# Antibody replacements against a Xanthomonas antitoxin-domain protein

The target was the antitoxin Xre/MbcA/ParS-like toxin-binding domain-containing protein from Xanthomonas.

Target sequence: MPSHPVPAPGQDAAILQLAGLLVPSQEATRWFHHDPIHELGGWTAAQLSRMQRQTQVIAFLQAVLRGERD

Starting antibody Fv, with heavy (HC) and light (LC) chains each numbered sequentially: VH: EVQLVQSGAEVKKPGESLKISCKGSGYDSDNSMFGWVRQMPGKGLEWMGDILPGRSYITYSEKFKVQVTISADKSISTAYLQWSSLKASDTAMYYCARRNIWRLRGSPTYSYYWGQGTLVTVSS VL: DIVMTQTPLSLSVTPGQPASISCRSSQSLLGSNGKSSLHWYLQKPGQSPQLLIYKASNRFSGVPDRFSGSGSGTDFTLKISRVEAEDVGVYYCSQHREYPFTFGQGTKVEIK

Backbone model:
């Protein structure tokens, strides 16, 4: 049977660090769990992490810091 | 209305220090990324670096990283560009530019505004 | 670094005629949001640059509708449907897809 990928907690920490540049840490945590990211299919960062798509969340936040969100 | 007002023109000698400023108004200071752009006489535009005021987030072009210091004072909505020792080759127009960054909620309106420029002349 | 190449570098236009400027990037500018991080600016003589078009095709506030942008990925075009005297200056494209941000060389537009 296929093994499940091991979660990458360091990538979740990187997501929260980047989000923490934009909002206070408590708000970053709330955003991580509750706020849909419409550019990434309307999933939250937590949902994307469970899907092993943390790299897409990191790239999204880096784009936000570059001012590339419409 | 967003305004970016830069400090006045400077005439300096090689080896002198200089700090020029860019003061912004008409926007939410918490979500403002300031950048610096150089235009050498008769030449095009070169991005120097960005700063998010009040945060430990500064990005430099490698070309300028060791030549200038970018800083900001969020309490007065001001970004700075600084040289410790000017060279004649630093003679140029320096623009600041401000863009809105997205908050983690919502979709902010795209904005990108430029200051009037600060002419820096460095001559023997 | 992403290299931005503009053509032509100089353009002399009869008033009322169209103009077209090309910008090509050395790498794709397409972001995770499905839009290209390509922006156009005009620097009129003696003035600071001003934003014309953002994200390849969106006119910035106050920009006349004779300006339009198109393209995606690596190939982009700025069009002026009818050039007016106030449109003279140097047009730049820039990419904000990755640091360092880079500009094209500029296209000088003048009236003949």
């Amino acid at each position: 049977m296929p093994s499940h990928p091991v979660p990458a907690p360091g990538q979740d920490a990187a997501i929260l660090q980047l989000a923490g540049l934009l909002v206070p840490s408590q708000e970053a945590t709330r955003w991580f769990h509750h706020d849909p990211i419409h550019e990434l299919g309307g999933w939250t960062a937590a949902q994307l992490s469970r899907m092993q798509r943390q790299t897409q969340v990191i790239a999204f936040l880096q784009a936000v810091l570059r001012g590339e969100r419409d | 209305e967003v305004q970016l007002v830069q400090s006045g023109a400077e005439v300096k000698k090689p080896g002198e220090s200089l700090k020029i400023s860019c003061k912004g108004s008409g926007y939410d200071s918490d979500n403002s990324m300031f950048g610096w752009v150089r235009q050498m006489p008769g030449k095009g535009l070169e991005w120097m670096g960005d700063i998010l005021p009040g945060r430990s987030y500064i990005t430099y072009s490698e070309k300028f990283k060791v030549q200038v210091t970018i800083s900001a004072d969020k309490s007065i909505s001001t970004a700075y560009l600084q040289w410790s020792s000017l060279k004649a080759s630093d003679t140029a127009m320096y623009y600041c530019a401000r863009r809105n960054i997205w908050r983690l909620r919502g979709s902010p309106t795209y904005s990108y505004y430029w200051g009037q420029g600060t002419l820096v002349t460095v001559s023997s | 670094d992403i290299v931005m190449t503009q053509t032509p570098l100089s353009l002399s236009v009869t008033p009322g005629q169209p103009a077209s400027i090309s910008c090509r990037s050395s790498q794709s500018l397409l972001g995770s949001n499905g839009k290209s991080s390509l922006h156009w600016y005009l620097q009129k003589p003696g003035q600071s640059p001003q934003l014309l078009i953002y994200k390849a095709s969106n006119r910035f506030s106050g920009v006349p509708d004779r300006f339009s942008g198109s393209g995606s990925g690596t190939d982009f075009t700025l069009k002026i449907s009818r050039v007016e005297a106030e449109d003279v200056g140097v047009y730049y494209c820039s990419q904000h897809r990755e640091y360092p941000f880079t500009f094209g060389q500029g296209t000088k537009v003048e009236i003949k």

Every structure and every effect on binding was a computational judgment, not a measurement.

## 1. HC R99S + HC S107T

Variant HC R99S + HC S107T gave a predicted affinity loss, so the starting design remained the template for further replacements. HC R99 had hydrogen-bonded to the backbone of target L65 and R66, while HC S107 only grazed target D70. The variant could not be placed reliably. Serine probably lacked arginine's reach, though neither replacement was tested alone.

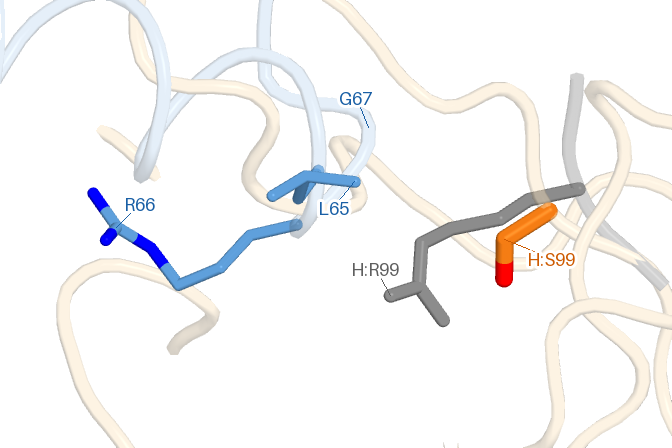
HC R99S laid onto the earlier pose near target L65, R66 and G67, with the old side chain gray, the new one orange and target residues blue. Throughout, dashed lines are the polar contacts of just the one model drawn; some don't hold up in repeat predictions, and the text doesn't count them.

## 2. HC Y110R + LC K55H

Modeled here was HC Y110R + LC K55H, which appeared to enhance binding and became the template. HC 110 stayed at the fringe, brushing target G67 and R69 instead of G67 and E68. LC H55 hydrogen-bonded to target E68, whose backbone the lysine had bound. Arginine may have suited the target's acidic C-terminal tail, but the contacts did not show which replacement helped.

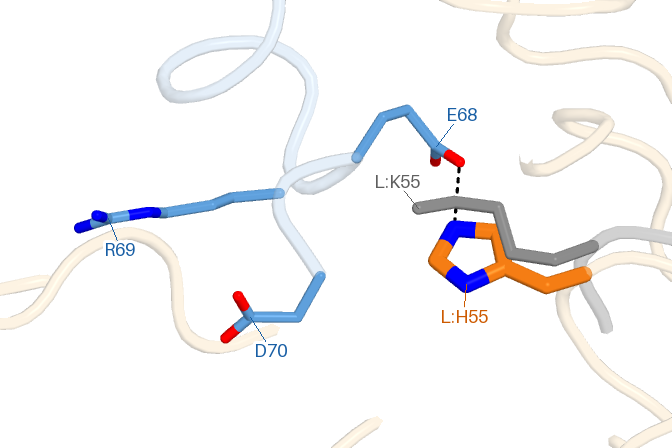
LC K55H beside target E68, R69 and D70.

## 3. HC R55L + LC H55Y + LC F101H

The HC R55L + LC H55Y + LC F101H variant was predicted to be a far weaker binder than the template. HC R55 had gripped target L21 through packing and a backbone hydrogen bond, LC H55 had bonded to target E68, and LC F101 had rested against target R66. No dependable pose emerged, and with several sites disturbed, the cause stayed open.

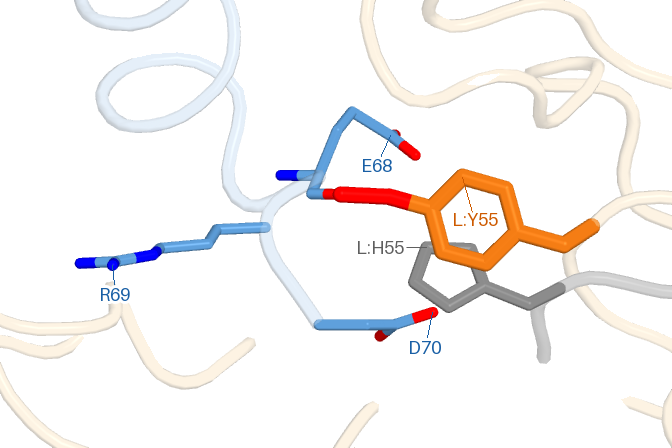
LC H55Y with target E68, R69 and D70.

## 4. HC Y57I

HC Y57I was computed to be affinity-reducing and was dropped. Tyrosine in this CDR-H2 position had lain across target L21 and L65, whereas isoleucine reached only L21. Hydrophobic character alone therefore seemed insufficient: the side chain apparently also needed the size and shape to span both helical leucines.

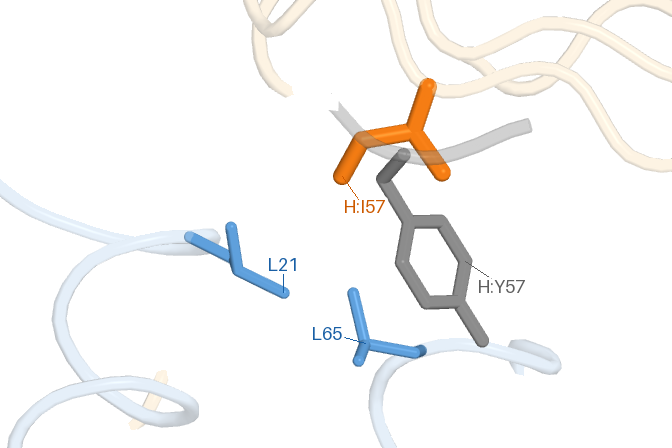
HC Y57I near target L21 and L65.

## 5. HC D28N + HC W102M + LC E98D

Variant HC D28N + HC W102M + LC E98D lost predicted affinity, leaving the template unchanged. HC M102 kept tryptophan's packing on target V64 and R69, adding contact with G67 and a backbone hydrogen bond to V64. Bonds to target R69 and D70 appeared elsewhere. HC 28 remained out of contact, and LC 98 lost a faint touch on target R66. These mostly richer contacts did not explain the loss.

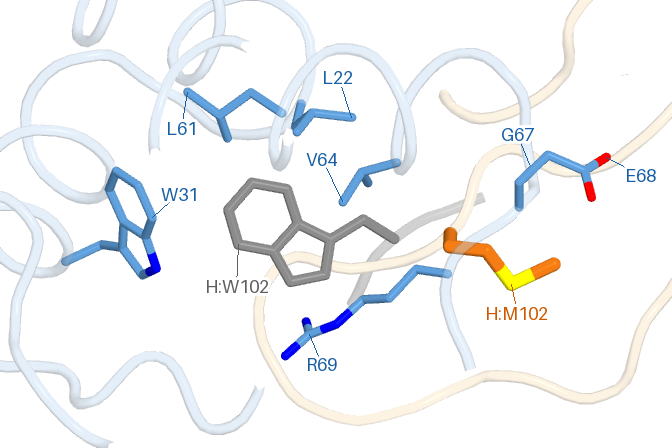
HC W102M among target residues including V64, G67 and R69.

## 6. HC L104R + LC H55K + LC F101Y

In the model, HC L104R + LC H55K + LC F101Y appeared to impair binding and was not kept. HC L104 had packed against target V23 and W31, LC H55 had bonded to target E68, and LC F101 had contacted target R66. Placing a charge on the hydrophobic V23 and W31 patch was a plausible cost, but the pose was uncertain and the effects could not be separated.

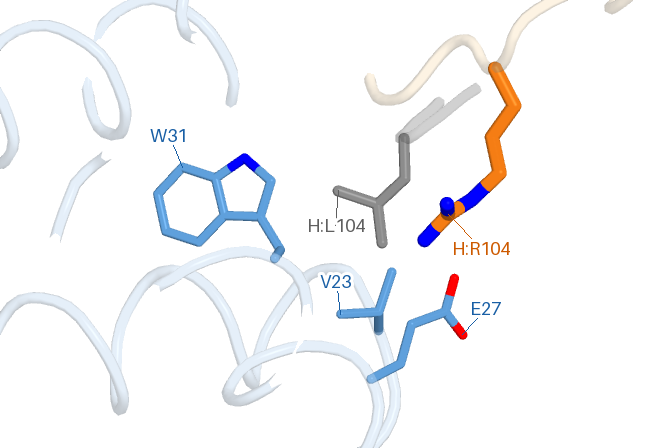
HC L104R laid onto the earlier pose near target V23, E27 and W31.

## 7. HC R110W + LC S37D

The HC R110W + LC S37D variant was expected to bind far more weakly than the template. LC S37 had hydrogen-bonded to target E68, and HC R110 had skimmed target G67 and R69. No trustworthy pose resulted. Adding a negative charge beside target E68 while removing a positive one probably worked against the acidic tail, although tryptophan's bulk could also have mattered.

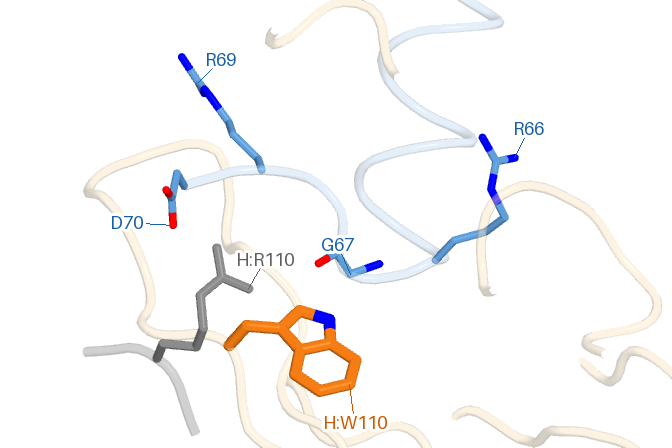
HC R110W with target R66, G67, R69 and D70.

## 8. HC Y57W + HC I101V

The prediction marked HC Y57W + HC I101V as affinity-reducing, and the template stood. HC W57 still covered target L21 and L65, and HC V101 still met target L22 and L65. The unchanged partners offered no explanation, though a larger ring or a shorter aliphatic side chain might have fitted them less closely.

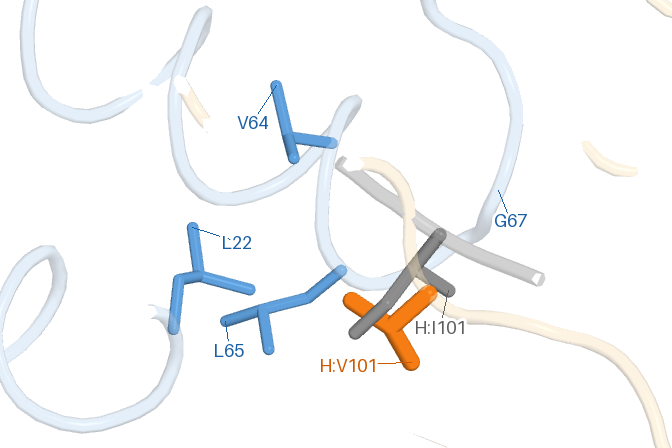
HC I101V near target L22, V64, L65 and G67.

## 9. HC T109R

Variant HC T109R gave roughly the same predicted affinity and was not adopted. Neither threonine nor arginine made a lasting contact with the target. Extra positive charge in CDR-H3 apparently offered little at a position where it found no partner.

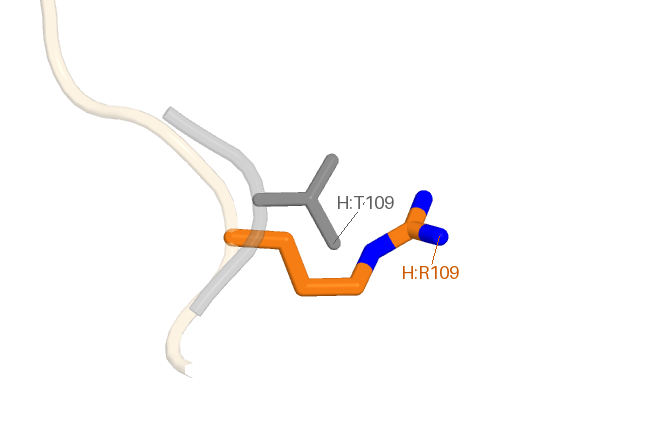
HC T109R, with no target residue close enough to be drawn.

## 10. LC H39N

Modeled next was LC H39N, which appeared to weaken binding and was discarded. Histidine had hydrogen-bonded to target E68, but asparagine made no stable contact. LC H55 and LC H96 lost their bonds to that glutamate too. This suggested a cooperative network, in which LC H39 held target E68 in position for its other partners.

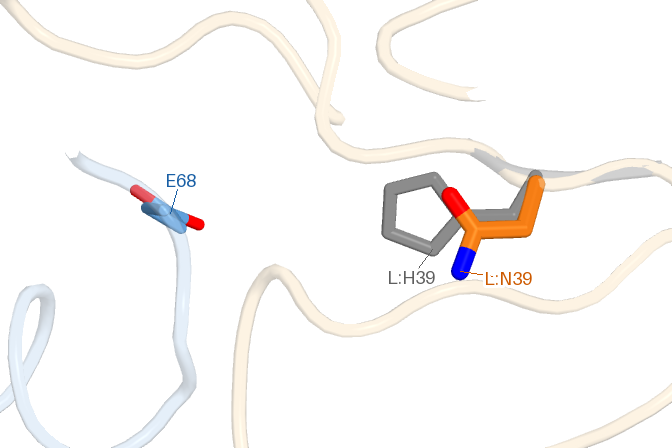
LC H39N beside target E68.

## 11. HC R55W + HC Y57L + LC R97Y

The HC R55W + HC Y57L + LC R97Y variant was a weaker predicted binder than the template. HC R55 and HC Y57 had shared target L21, while LC R97 had bonded through its backbone to target R66 despite their like charges. The variant's placement was unreliable. Any relief of that repulsion may have been outweighed by disruption around target L21.

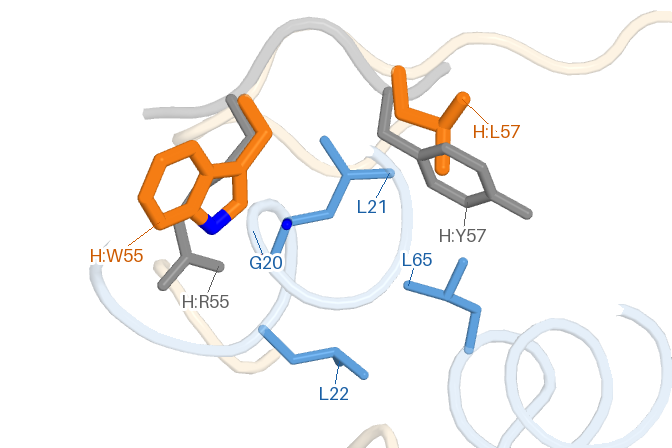
HC R55W + HC Y57L near target G20, L21, L22 and L65.

## 12. LC H55K

LC H55K was computed to be strongly affinity-enhancing and entered the template. Histidine had hydrogen-bonded to target E68; lysine bound its backbone and formed a salt bridge with target D70. HC R110 also gained salt bridges to target E68 and D70, and LC N33 bonded to the backbone of target R69.

This reversion left HC Y110R as the only difference from the start, so the arginine accounted for the gain in variant 2. The two long, positive side chains seemed to hold the acidic tail jointly.

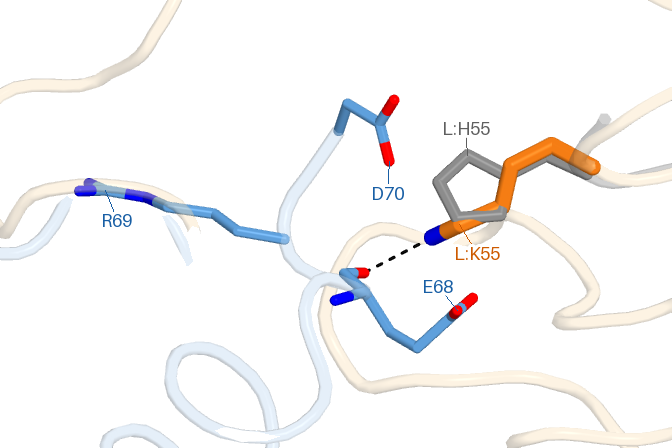
LC H55K beside target E68, R69 and D70.

## 13. HC L104A + LC K55T

Variant HC L104A + LC K55T brought a large predicted affinity loss and was set aside. HC L104 had nestled against target A19, L22, V23 and W31, and LC K55 had held target E68 and D70. Neither shorter residue kept a steady contact, and HC R110 and LC H39 lost their bonds to target E68. New contacts near target L21, L22 and L65 apparently could not offset losing both a hydrophobic and a charged anchor.

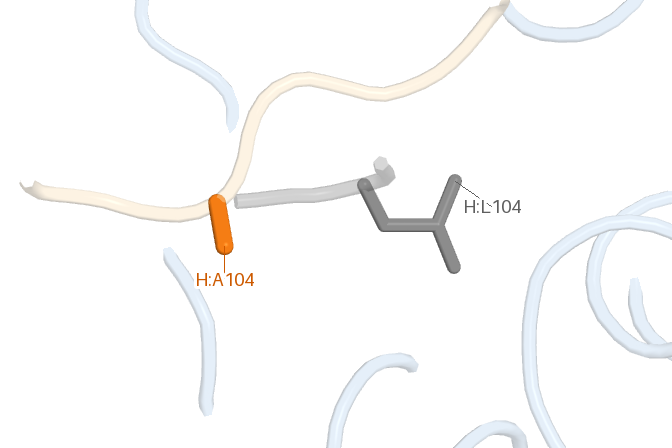
HC L104A, with the old binder laid onto the new pose and no target residue close enough to be drawn.

## 14. LC Y54S + LC Y99A

When modeled, LC Y54S + LC Y99A appeared to impair binding severely, so both tyrosines stayed. LC Y99 had leaned on target R66, and framework residue LC Y54 had grazed target D70. Both contacts vanished, as did bonds elsewhere to target E68 and R69, although CDR-H3 gained others. One or both rings may have helped position the tail.

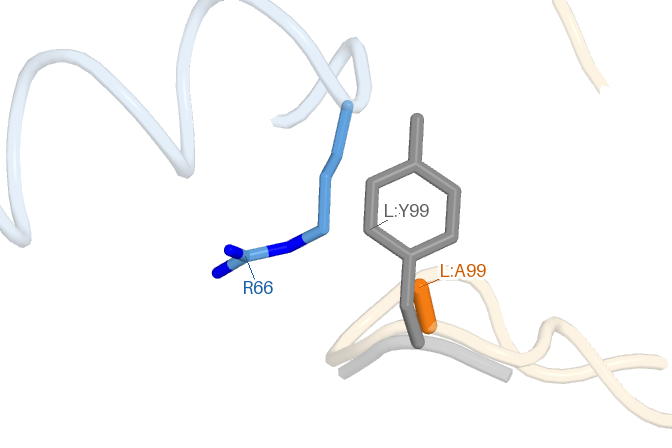
LC Y99A near target R66.

## 15. HC I101V

The HC I101V variant was predicted to bind more weakly than the template. Valine retained the packing on target L22 and L65, yet HC R110 lost its salt bridge to target E68 and LC N33 its bond to target R69. Removing a single carbon perhaps loosened the fit enough to affect the neighboring polar network, consistent with variant 8.

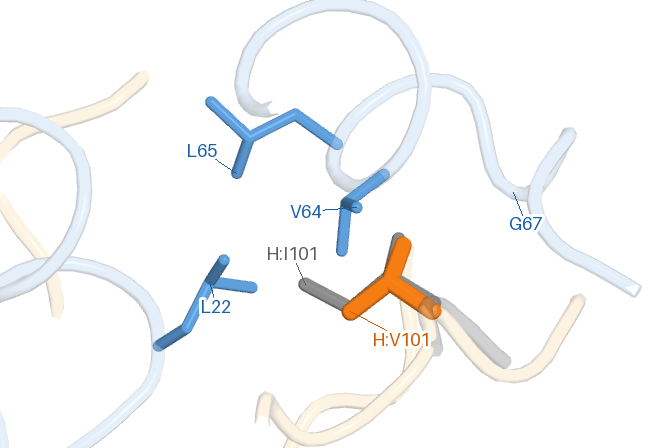
HC I101V with target L22, V64, L65 and G67.

## 16. HC W102S + HC S107R + HC P108G

The computed verdict on HC W102S + HC S107R + HC P108G was affinity-enhancing, and all three entered the template. Tryptophan had rested on target G67 and D70. HC S102 packed against target V64, G67 and R69 and hydrogen-bonded to their backbone and that of E68. HC R107 and HC G108 only brushed target D70, which lost its salt bridges to HC R110 and LC K55 and a bond to LC K35. Closer backbone pairing may have outweighed those losses.

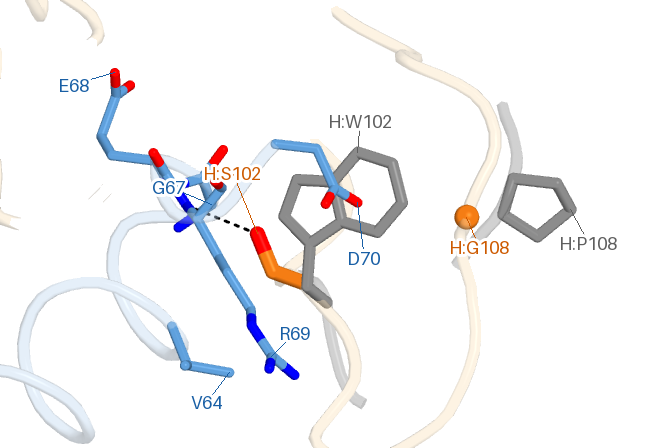
HC W102S + HC P108G near target V64, G67, E68, R69 and D70.

## 17. HC S102W

Variant HC S102W produced a large drop in predicted affinity, so serine was retained. Tryptophan kept only the packing on target R69 and lost the backbone hydrogen bonds. This reversion isolated serine's importance alongside HC R107 and HC G108. A small polar residue probably let the loop approach the target backbone more closely than a bulky ring allowed.

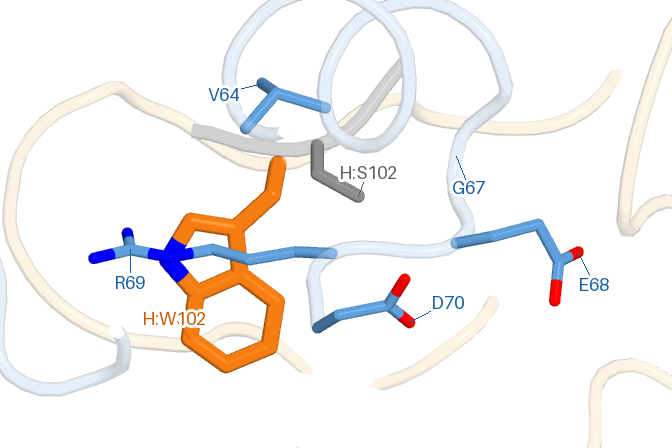
HC S102W with target V64, G67, E68, R69 and D70.

## 18. HC R99K + LC S32G

Modeled in this case was HC R99K + LC S32G, which appeared to reduce binding and was not carried forward. HC K99 kept the bond to the backbone of target R66 and gained a salt bridge to target E68, while HC R110 lost its own. LC 32 still grazed target E39 but no longer L40. Lysine may merely have displaced an existing partner, though glycine's flexibility could also have contributed.

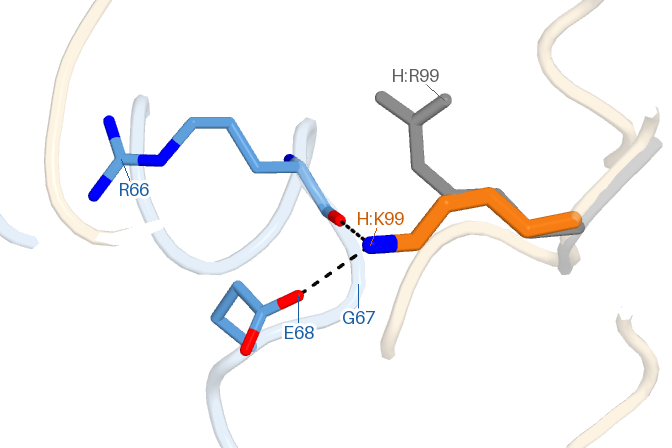
HC R99K beside target R66, G67 and E68.

## The final design and what the predictions favored

The best design was variant 16, which carried HC W102S + HC S107R + HC P108G + HC Y110R. It was predicted to bind far better than the start, with a confidently modeled interface.

Final sequence: VH: EVQLVQSGAEVKKPGESLKISCKGSGYDSDNSMFGWVRQMPGKGLEWMGDILPGRSYITYSEKFKVQVTISADKSISTAYLQWSSLKASDTAMYYCARRNISRLRGRGTRSYYWGQGTLVTVSS VL: DIVMTQTPLSLSVTPGQPASISCRSSQSLLGSNGKSSLHWYLQKPGQSPQLLIYKASNRFSGVPDRFSGSGSGTDFTLKISRVEAEDVGVYYCSQHREYPFTFGQGTKVEIK

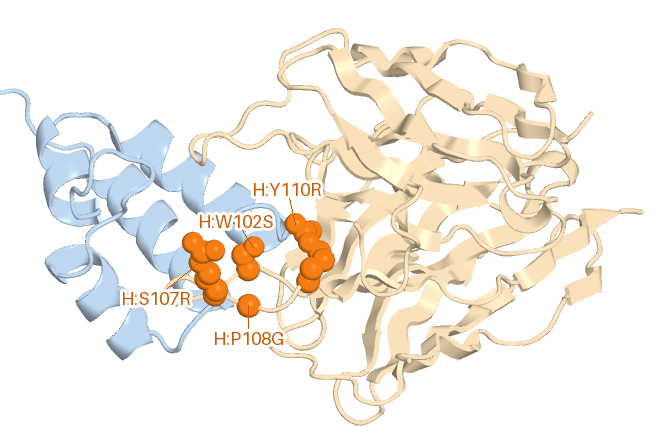
The final complex, with the target pale blue, the binder pale orange and side chains that differ from the start as orange spheres.

The predictions favored surrounding the target's acidic tail with hydrogen-bond donors and well-placed positive charges. LC S37, LC H39, LC K55, LC H96 and HC R110 converged on target E68. A small, polar serine at HC 102 followed the adjacent backbone, and arginine at HC 99 bound the backbone of target R66, a residue also met by the aromatic rings of LC Y99 and LC F101.

On the hydrophobic surface, the models preferred tyrosine at HC 57 across target L21 and L65, isoleucine at HC 101 against target L22 and L65, and leucine at HC 104 on target L22, V23 and W31. Nearby, HC R55 bound the backbone of target L21, and HC R105, never varied, paired with target E27 and D35.

Single replacements argued against tryptophan at HC 102, histidine at LC 55, and smaller side chains at HC 57, HC 101 or LC 39. Combined replacements argued, less certainly, against an acid beside target E68, a charged or truncated HC 104, and removal of the rings around target R66.